# Designing a minibinder against a DUF4333 protein

How does a small protein grip a surface that mixes exposed backbone, nonpolar patches and charges of both signs? Polar groups that shed water need new partners, and nonpolar groups need a close fit. This site, on a DUF4333 domain-containing protein from a marine metagenome, poses both demands.

Target: MTAEARSPLRALAALALLVGAACGSAEPELLDGAALEHSIPVALLPAAPHLVEQVSCPAMAAATLATVSCSVTISGYSMSVAVTGPGPFGGVRVASPATVVWASDVAEQAAARLDADLGVSNRMTCRPEARIARAGQVFDCTVFGPDGRAHRLLATLVGTTGLFRLDAPSG

Starting 77-residue binder: EIEFYLFQFKLPDPDDKDDYVYLTIFIYIGRDPKGKGKIILWAKITIQNNKDDVDPELIEEARELFEELVDKFRKRF

Predicted complex (target, then binder):
């Protein structure tokens, strides 16, 4: 393939870096630690990546088959995500041990549970806006019933999938 | 439990061939709830763009790369 094609071949020549797409594949750039630190928040929280407080990856080019561990912090709690690469197509694989739970999803599910139990419509908001799913992590929720009075409930995560129980606050 | 792949491509800027634009492709992998295999749950592309508009030639090149990668993953499942 050459850089100067005159029609569809020009497009292929302009894609000379992609010449291997049919047989050897174009090679993506190797992701270094800084690129991983930028990309992981977008991958974990696409609607609000700024809620990821910190991603810390080893300062290295991901040119080897080694697995590196990046620390990800959301709402004061950290988990390790495993980054392995390069893969068969030259990208890196990222594996997270837990999902990220949105306060809005917790509030919606909890309000539905209360609506069914109480026979009235409730609105609920929960904080923080997102958490890494882990048993014992808590969303602090406010329930507004039909009279507009605010009541406090806790939604306590019970595993890594986002399941939770509702508790009354202590005291 | 969450698995995804990240790809970054460095493409020549069509307006300045001494400059580059970075393209990041995300491919999210899950299990088919009715099958035994893996599926692409969704995929996303981002372009680092210093301009108000993205050059149409760059969009087309990005689209071709994105579709090629998605197709490669589909064939592996």
């Amino acid at each position: 393939m050459t850089a100067e094609a005159r029609s569809p071949l020009r497009a292929l020549a302009a894609l000379a870096l992609l010449v291997g797409a049919a047989c050897g594949s174009a090679e993506p750039e190797l992701l270094d630690g800084a690129a991983l630190e930028h990309s992981i928040p977008v991958a974990l929280l696409p609607a609000a990546p700024h809620l990821v407080e910190q991603v810390s990856c080893p300062a290295m080019a991901a040119a080897t088959l080694a697995t590196v561990s990046c620390s990800v912090t959301i709402s004061g709690y950290s988990m390790s995500v495993a980054v392995t690469g390069p893969g068969p197509f030259g990208g890196v694989r990222v594996a997270s041990p837990a999902t990220v739970v949105w306060a809005s999803d917790v509030a919606e599910q909890a309000a539905a549970r209360l609506d069914a139990d109480l026979g009235v419509s409730n609105r609920m908001t929960c904080r923080p806006e997102a958490r890494i799913a882990r048993a014992g992590q808590v969303f602090d929720c406010t329930v507004f019933g039909p009279d507009g009075r605010a009541h406090r409930l806790l939604a306590t995560l019970v595993g890594t999938t986002g399941l939770f129980r509702l508790d009354a606050p202590s005291g | 439990e969450i698995e995804f792949y990240l790809f970054q491509f460095k493409l020549p800027d069509p307006d300045d061939k001494d400059d580059y634009v970075y393209l990041t492709i995300f491919i999210y992998i899950g299990r088919d709830p009715k099958g035994k295999g893996k599926i692409i749950l969704w995929a996303k592309i981002t372009i680092q763009n210093n301009k108000d508009d993205v050059d149409p030639e760059l969009i087309e090149e990005a689209r071709e790369l994105f579709e090629e990668l998605v197709d490669k993953f589909r064939k592996r499942f």

All structures and binding outcomes here are predictions, with no experimental measurements behind them.

Initially, the binder's first strand forms backbone hydrogen bonds with target Glu29, Val92, Val94 and Ser96. Each round substitutes binder residues in the template, meaning the best design so far.

## Round 1

Problem: Binder Ile2 contacts target Ser96, Ala98 and Thr99, binder Tyr5 rests on target Arg93, and binder Glu61 has no steady partner. Is binding impaired by combining Ile2 to Gln, Tyr5 to Lys and Glu61 to Ile?

Solution: Yes, predicted binding is severely impaired, and no reliable complex emerges. Lysine might repel target Arg93, but no single substitution can be blamed.

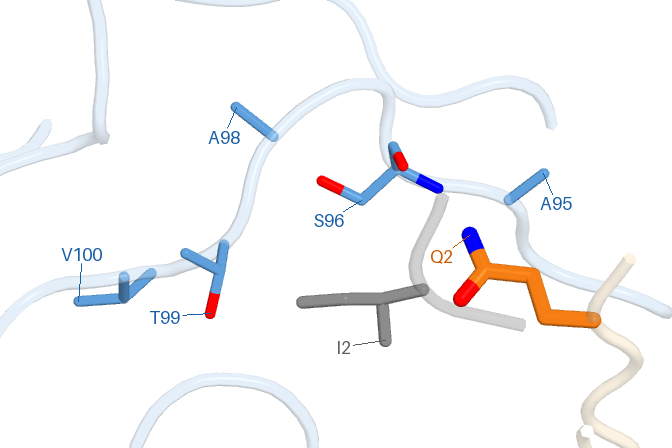
Ile2 to Gln overlaid on the template's pose, with the old side chain gray, the new orange, and target residues, including Ser96, Ala98 and Thr99, blue. Only one of the repeated predictions is pictured each time, with dashes for its possible hydrogen bonds; the description keeps to bonds found in a majority of the models.

## Round 2

Problem: Binder Tyr5 leans on target Arg93. Would the Tyr5 to His variant be a stronger or weaker binding candidate?

Solution: Neither; it is predicted to be about equivalent, so the template stays. The pose shifts, but histidine still meets the arginine, suggesting either ring serves.

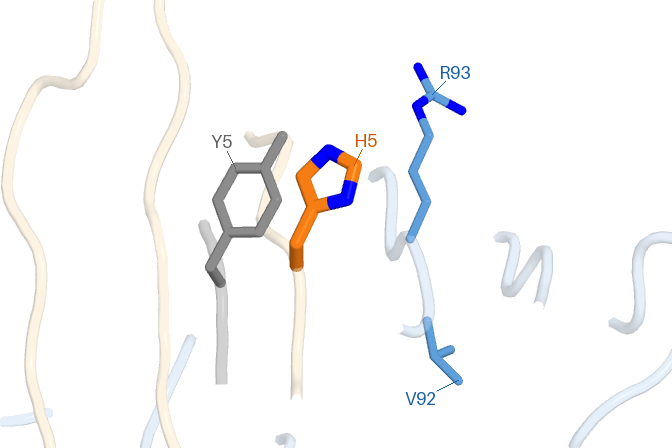
Tyr5 to His beside target Val92 and Arg93.

## Round 3

Problem: Binder Phe4 lies against target Ala43 and Val94. Assess whether Phe4 to Asp is likely to gain or lose affinity.

Solution: A large loss is predicted, with no dependable placement of the binder. Burying a carboxylate against nonpolar side chains is probably too costly.

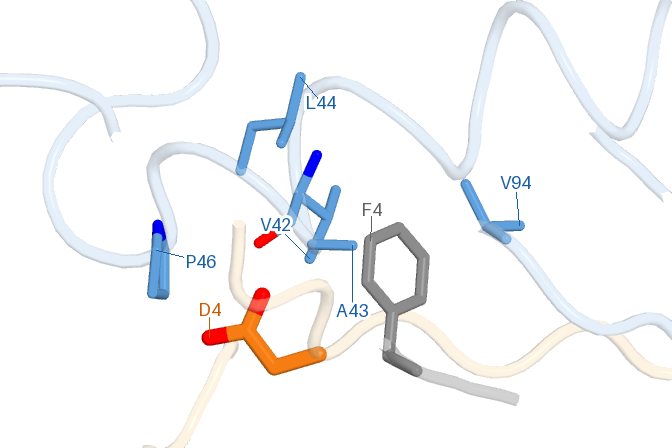
Phe4 to Asp overlaid on the template's pose, near target Ala43 and Val94.

## Round 4

Problem: Binder Ile2 touches target Ala98 and Thr99, binder Phe4 target Ala43 and Val94, and the binder helix's Phe73 target Phe89. Is binding impaired by Ile2 to Leu, Phe4 to Met and Phe73 to Tyr together?

Solution: No, modelled binding is preserved, and the template stays. Methionine, also nonpolar, keeps its position's contacts, and tyrosine adds target Pro88. Leucine has no lasting partner, and binder Glu3 loses its salt bridge to target Arg93. Gains and losses may cancel.

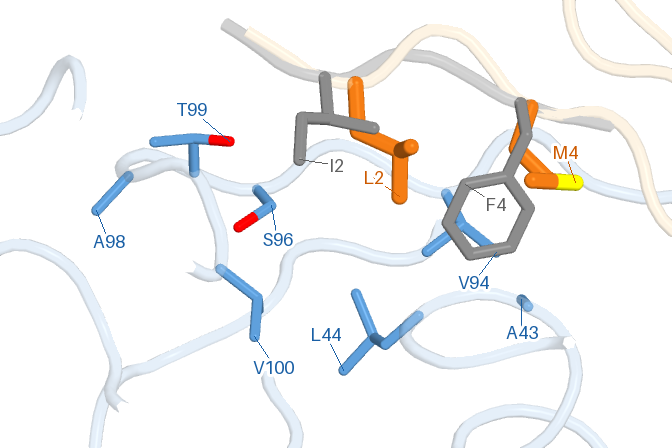
Phe4 to Met and Ile2 to Leu near target Ala43, Val94 and Ser96.

## Round 5

Problem: Arg76, on the binder's helix, contacts target Pro88 and Phe89. Would Arg76 to Val make a stronger or weaker candidate?

Solution: Neither, by prediction, so it is not adopted. Valine still touches target Phe89, suggesting the positive charge is dispensable.

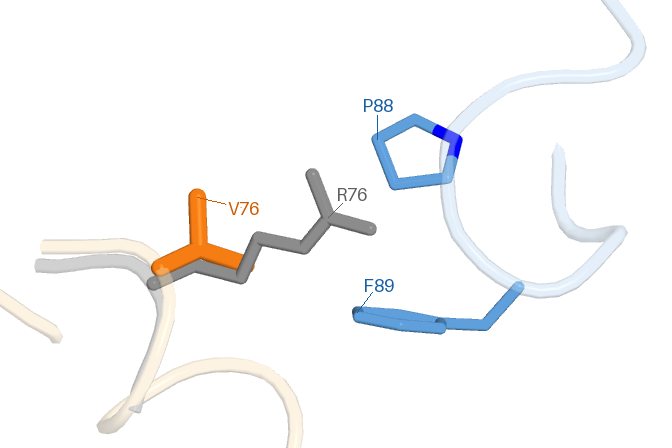
Arg76 to Val beside target Pro88 and Phe89.

## Round 6

Problem: Binder Phe4 spans target Ala43 and Val94. Assess whether Phe4 to Ala is likely to gain or lose affinity.

Solution: Likely neither; computed affinity holds, and the template stays. Alanine still touches target Ala43 and keeps the backbone bond to Val94. Aspartate's failure therefore probably reflects its charge more than the missing ring.

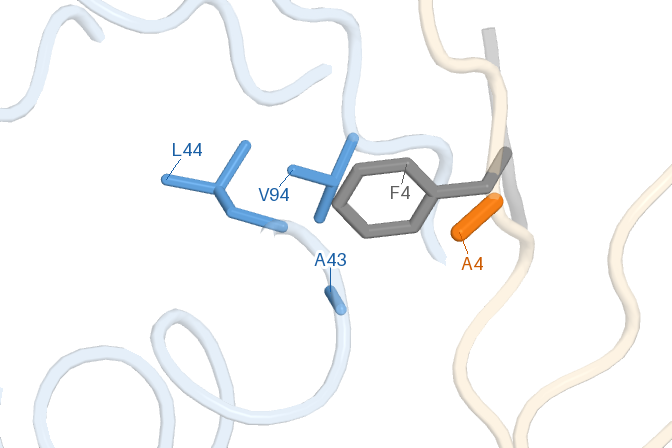
Phe4 to Ala near target Ala43, Leu44 and Val94.

## Round 7

Problem: Glu1, at the binder's tip, grazes target Ser96, Pro97 and Thr160. Is binding impaired by Glu1 to Gly?

Solution: Not at all; predicted binding is greatly enhanced, and this becomes the template. Glycine forms a backbone hydrogen bond with target Pro97, while binder Ile2 settles against target Leu44, Ala95 and Ser96. Glycine's flexibility plausibly lets the backbone pairing extend.

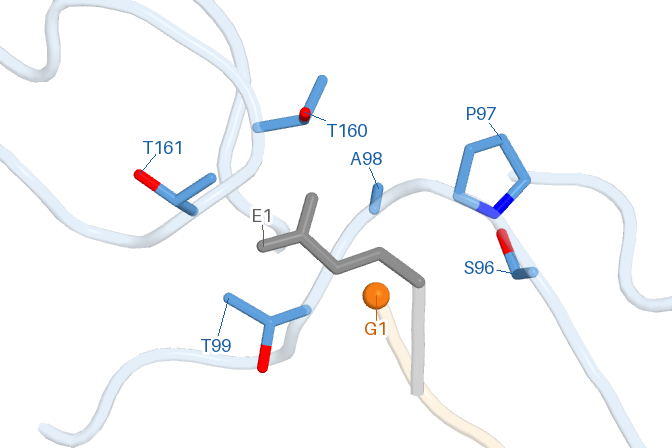
Glu1 to Gly near target Ser96, Pro97 and Thr160.

## Round 8

Problem: Phe26, on the binder's second strand, covers target Ser39, Val42 and Ala43. Binder Asp55 and Glu64 skim target Arg10 and Leu15, respectively. Would combining Phe26 to Leu, Asp55 to Glu and Glu64 to Gln make a stronger or weaker candidate?

Solution: Much weaker, the prediction suggests. Leucine reaches only target Ala43, the other two find no steady partners, and the bond to target Pro97 disappears. Reduced coverage of the target helix may matter, though that substitution is not isolated.

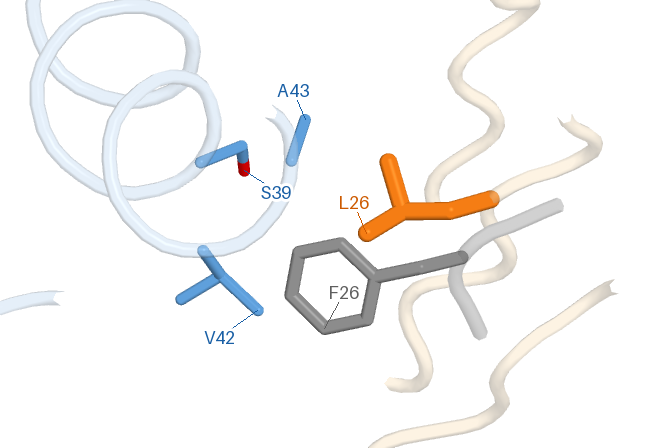
Phe26 to Leu facing target Ser39, Val42 and Ala43.

## Round 9

Problem: Binder Lys72 and Arg76 touch target Phe89, the arginine also reaching Pro88. Gln48, on the binder's third strand, lacks a steady partner. Assess whether Gln48 to Glu, Lys72 to His and Arg76 to Glu together gain or lose affinity.

Solution: A gain is predicted, and all three enter the template. Binder His72 meets target Leu15, binder Glu76 brushes target Ala11, and binder Glu48 remains unengaged. In the shifted pose, binder Lys10 gains a backbone bond to target Glu27, and binder Leu11 touches target Ala26. Longer pairing may explain the gain, which belongs to the set.

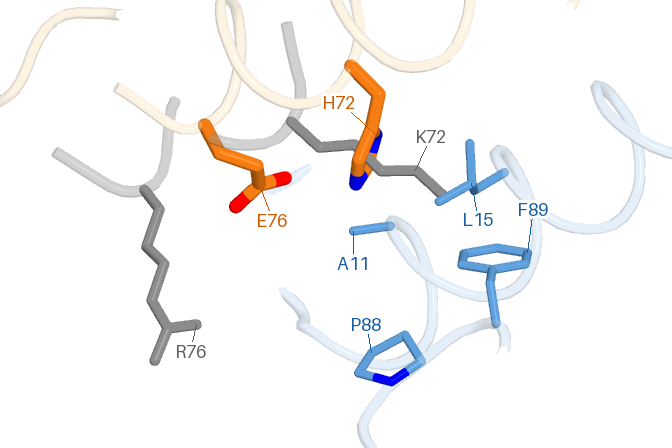
Arg76 to Glu and Lys72 to His with target Ala11, Leu15, Pro88 and Phe89.

## Round 10

Problem: Binder Ile2 now nestles against target Leu44, Ala95 and Ser96. Is binding impaired by Ile2 to Gln alone?

Solution: Yes, modelled binding is impaired. Glutamine hydrogen-bonds to target Ser96 and Val100 but leaves Leu44 and Ala95, and binder Gly1 releases target Pro97. On this template, polar contacts apparently cannot repay those losses.

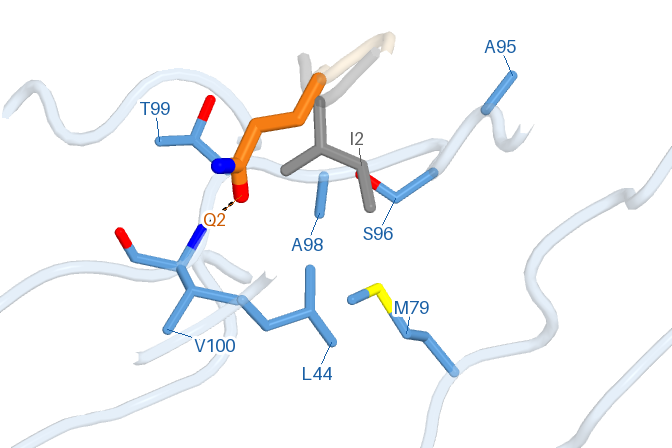
Ile2 to Gln among target Leu44, Ala95, Ser96 and Val100.

## Round 11

Problem: Binder Tyr5 still rests on target Arg93. Would Tyr5 to Trp make a stronger or weaker candidate?

Solution: Neither; it seems equivalent in the prediction, and tyrosine stays. Tryptophan additionally reaches target Gly87, Pro88, Gly91 and Val92, so broader contact need not improve a design.

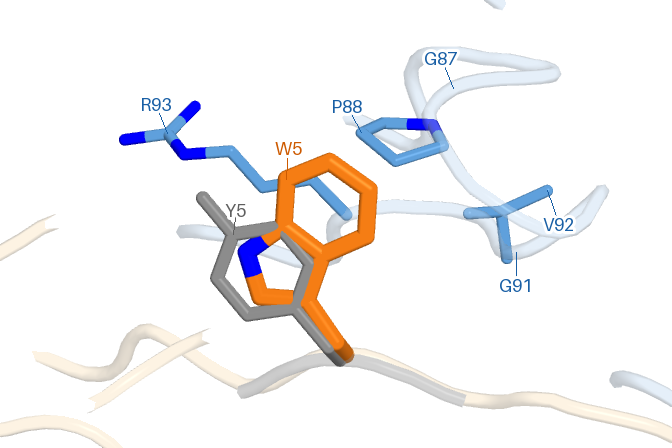
Tyr5 to Trp beside target Gly87, Pro88, Gly91, Val92 and Arg93.

## Round 12

Problem: Gln8, on the binder's first strand, pairs its backbone with target Glu29 and touches target Leu31. Assess whether Gln8 to Tyr is likely to gain or lose affinity.

Solution: It is expected to lose a great deal. Tyrosine only grazes target Glu29, without the backbone bond. The rigid ring probably cannot fit while the backbones remain paired.

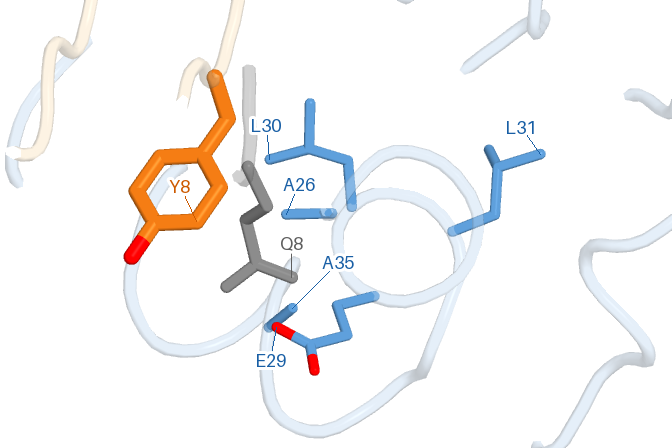
Gln8 to Tyr near target Glu29 and Leu31.

## Round 13

Problem: Thr24, on the binder's second strand, scarcely reaches target Ser39. Is binding impaired by Thr24 to Phe?

Solution: Yes, predicted binding falls sharply. Phenylalanine likewise only brushes that serine, while the bond to target Pro97 is lost. Local contacts do not explain so large an effect.

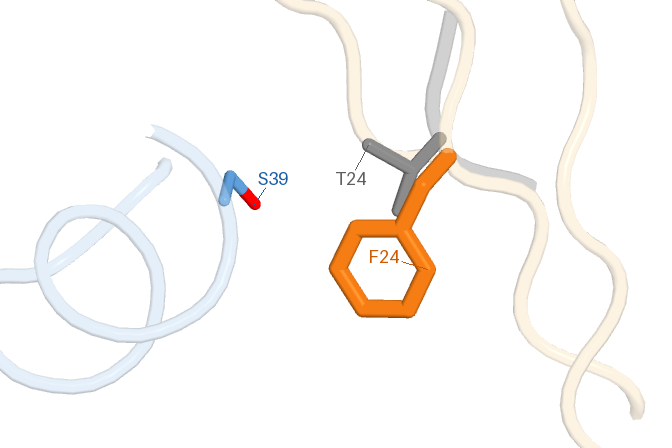
Thr24 to Phe near target Ser39.

## Round 14

Problem: Binder Leu6 touches target Ser39 and pairs its backbone with target Val92. Would Leu6 to Ile make a stronger or weaker candidate?

Solution: Weaker, according to the prediction. Isoleucine adds target Leu31, Ile40 and Val94, but the binder's first two residues lose target Pro97, Leu44 and Ala95. Branching nearer the backbone may improve local packing while displacing the strand's tip.

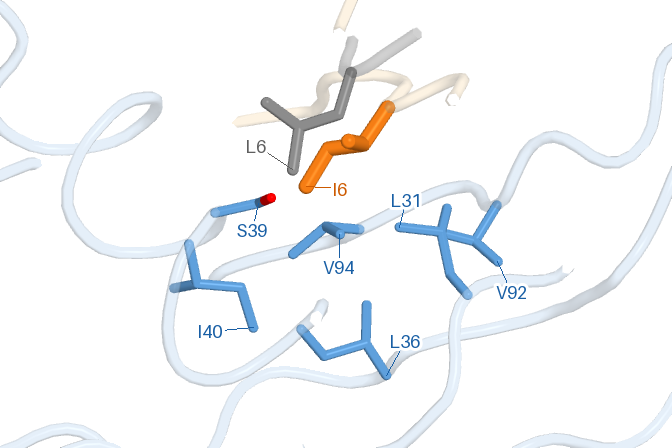
Leu6 to Ile among target Leu31, Ser39, Ile40, Val92 and Val94.

## Round 15

Problem: Binder Lys10 lies against target Glu29 and pairs its backbone with target Glu27. Assess whether Lys10 to Glu is likely to gain or lose affinity.

Solution: A large loss is expected. The local backbone bond survives, but the new carboxylate sits near target Glu29, and the distant bond to target Pro97 disappears. Charge repulsion is the likely cause.

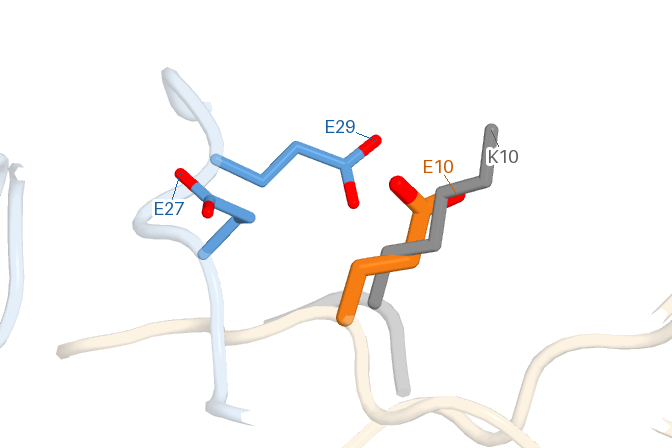
Lys10 to Glu beside target Glu27 and Glu29.

## What this target wants

The best design comes from round 9. It carries Glu1 to Gly, Gln48 to Glu, Lys72 to His and Arg76 to Glu, and is predicted to bind far better than the start.

Final binder: GIEFYLFQFKLPDPDDKDDYVYLTIFIYIGRDPKGKGKIILWAKITIENNKDDVDPELIEEARELFEELVDHFRKEF

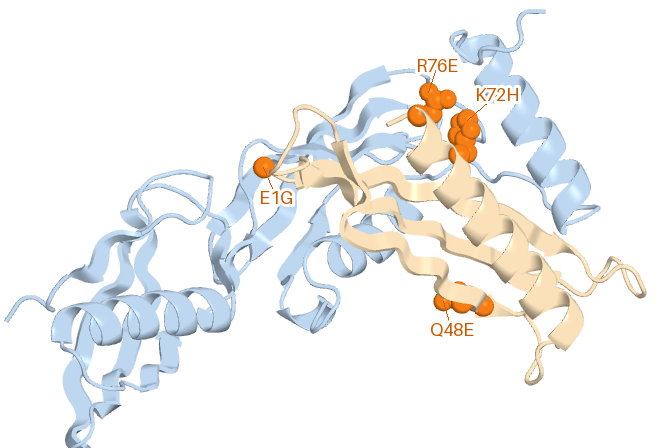
The final complex, with the target pale blue, the binder pale orange and side chains differing from the start as orange spheres.

The predictions favor a first strand anchored by backbone bonds from target Pro97 at one end to target Glu27 at the other. On the binder, they favor glycine at position 1, nonpolar isoleucine at 2, leucine over isoleucine at 6, slender glutamine at 8 and lysine at 10, facing the target's acidic loop. Binder Phe26, covering the target helix, and the round 9 trio seem worth keeping, though their support comes from combined substitutions.

Binder position 4 tolerates small or large nonpolar side chains, and position 5 accepts several aromatic rings. The predictions disfavor negative charge at 4 or 10, bulky rings at 8 or 24, and extra local contacts that loosen the strand's tip.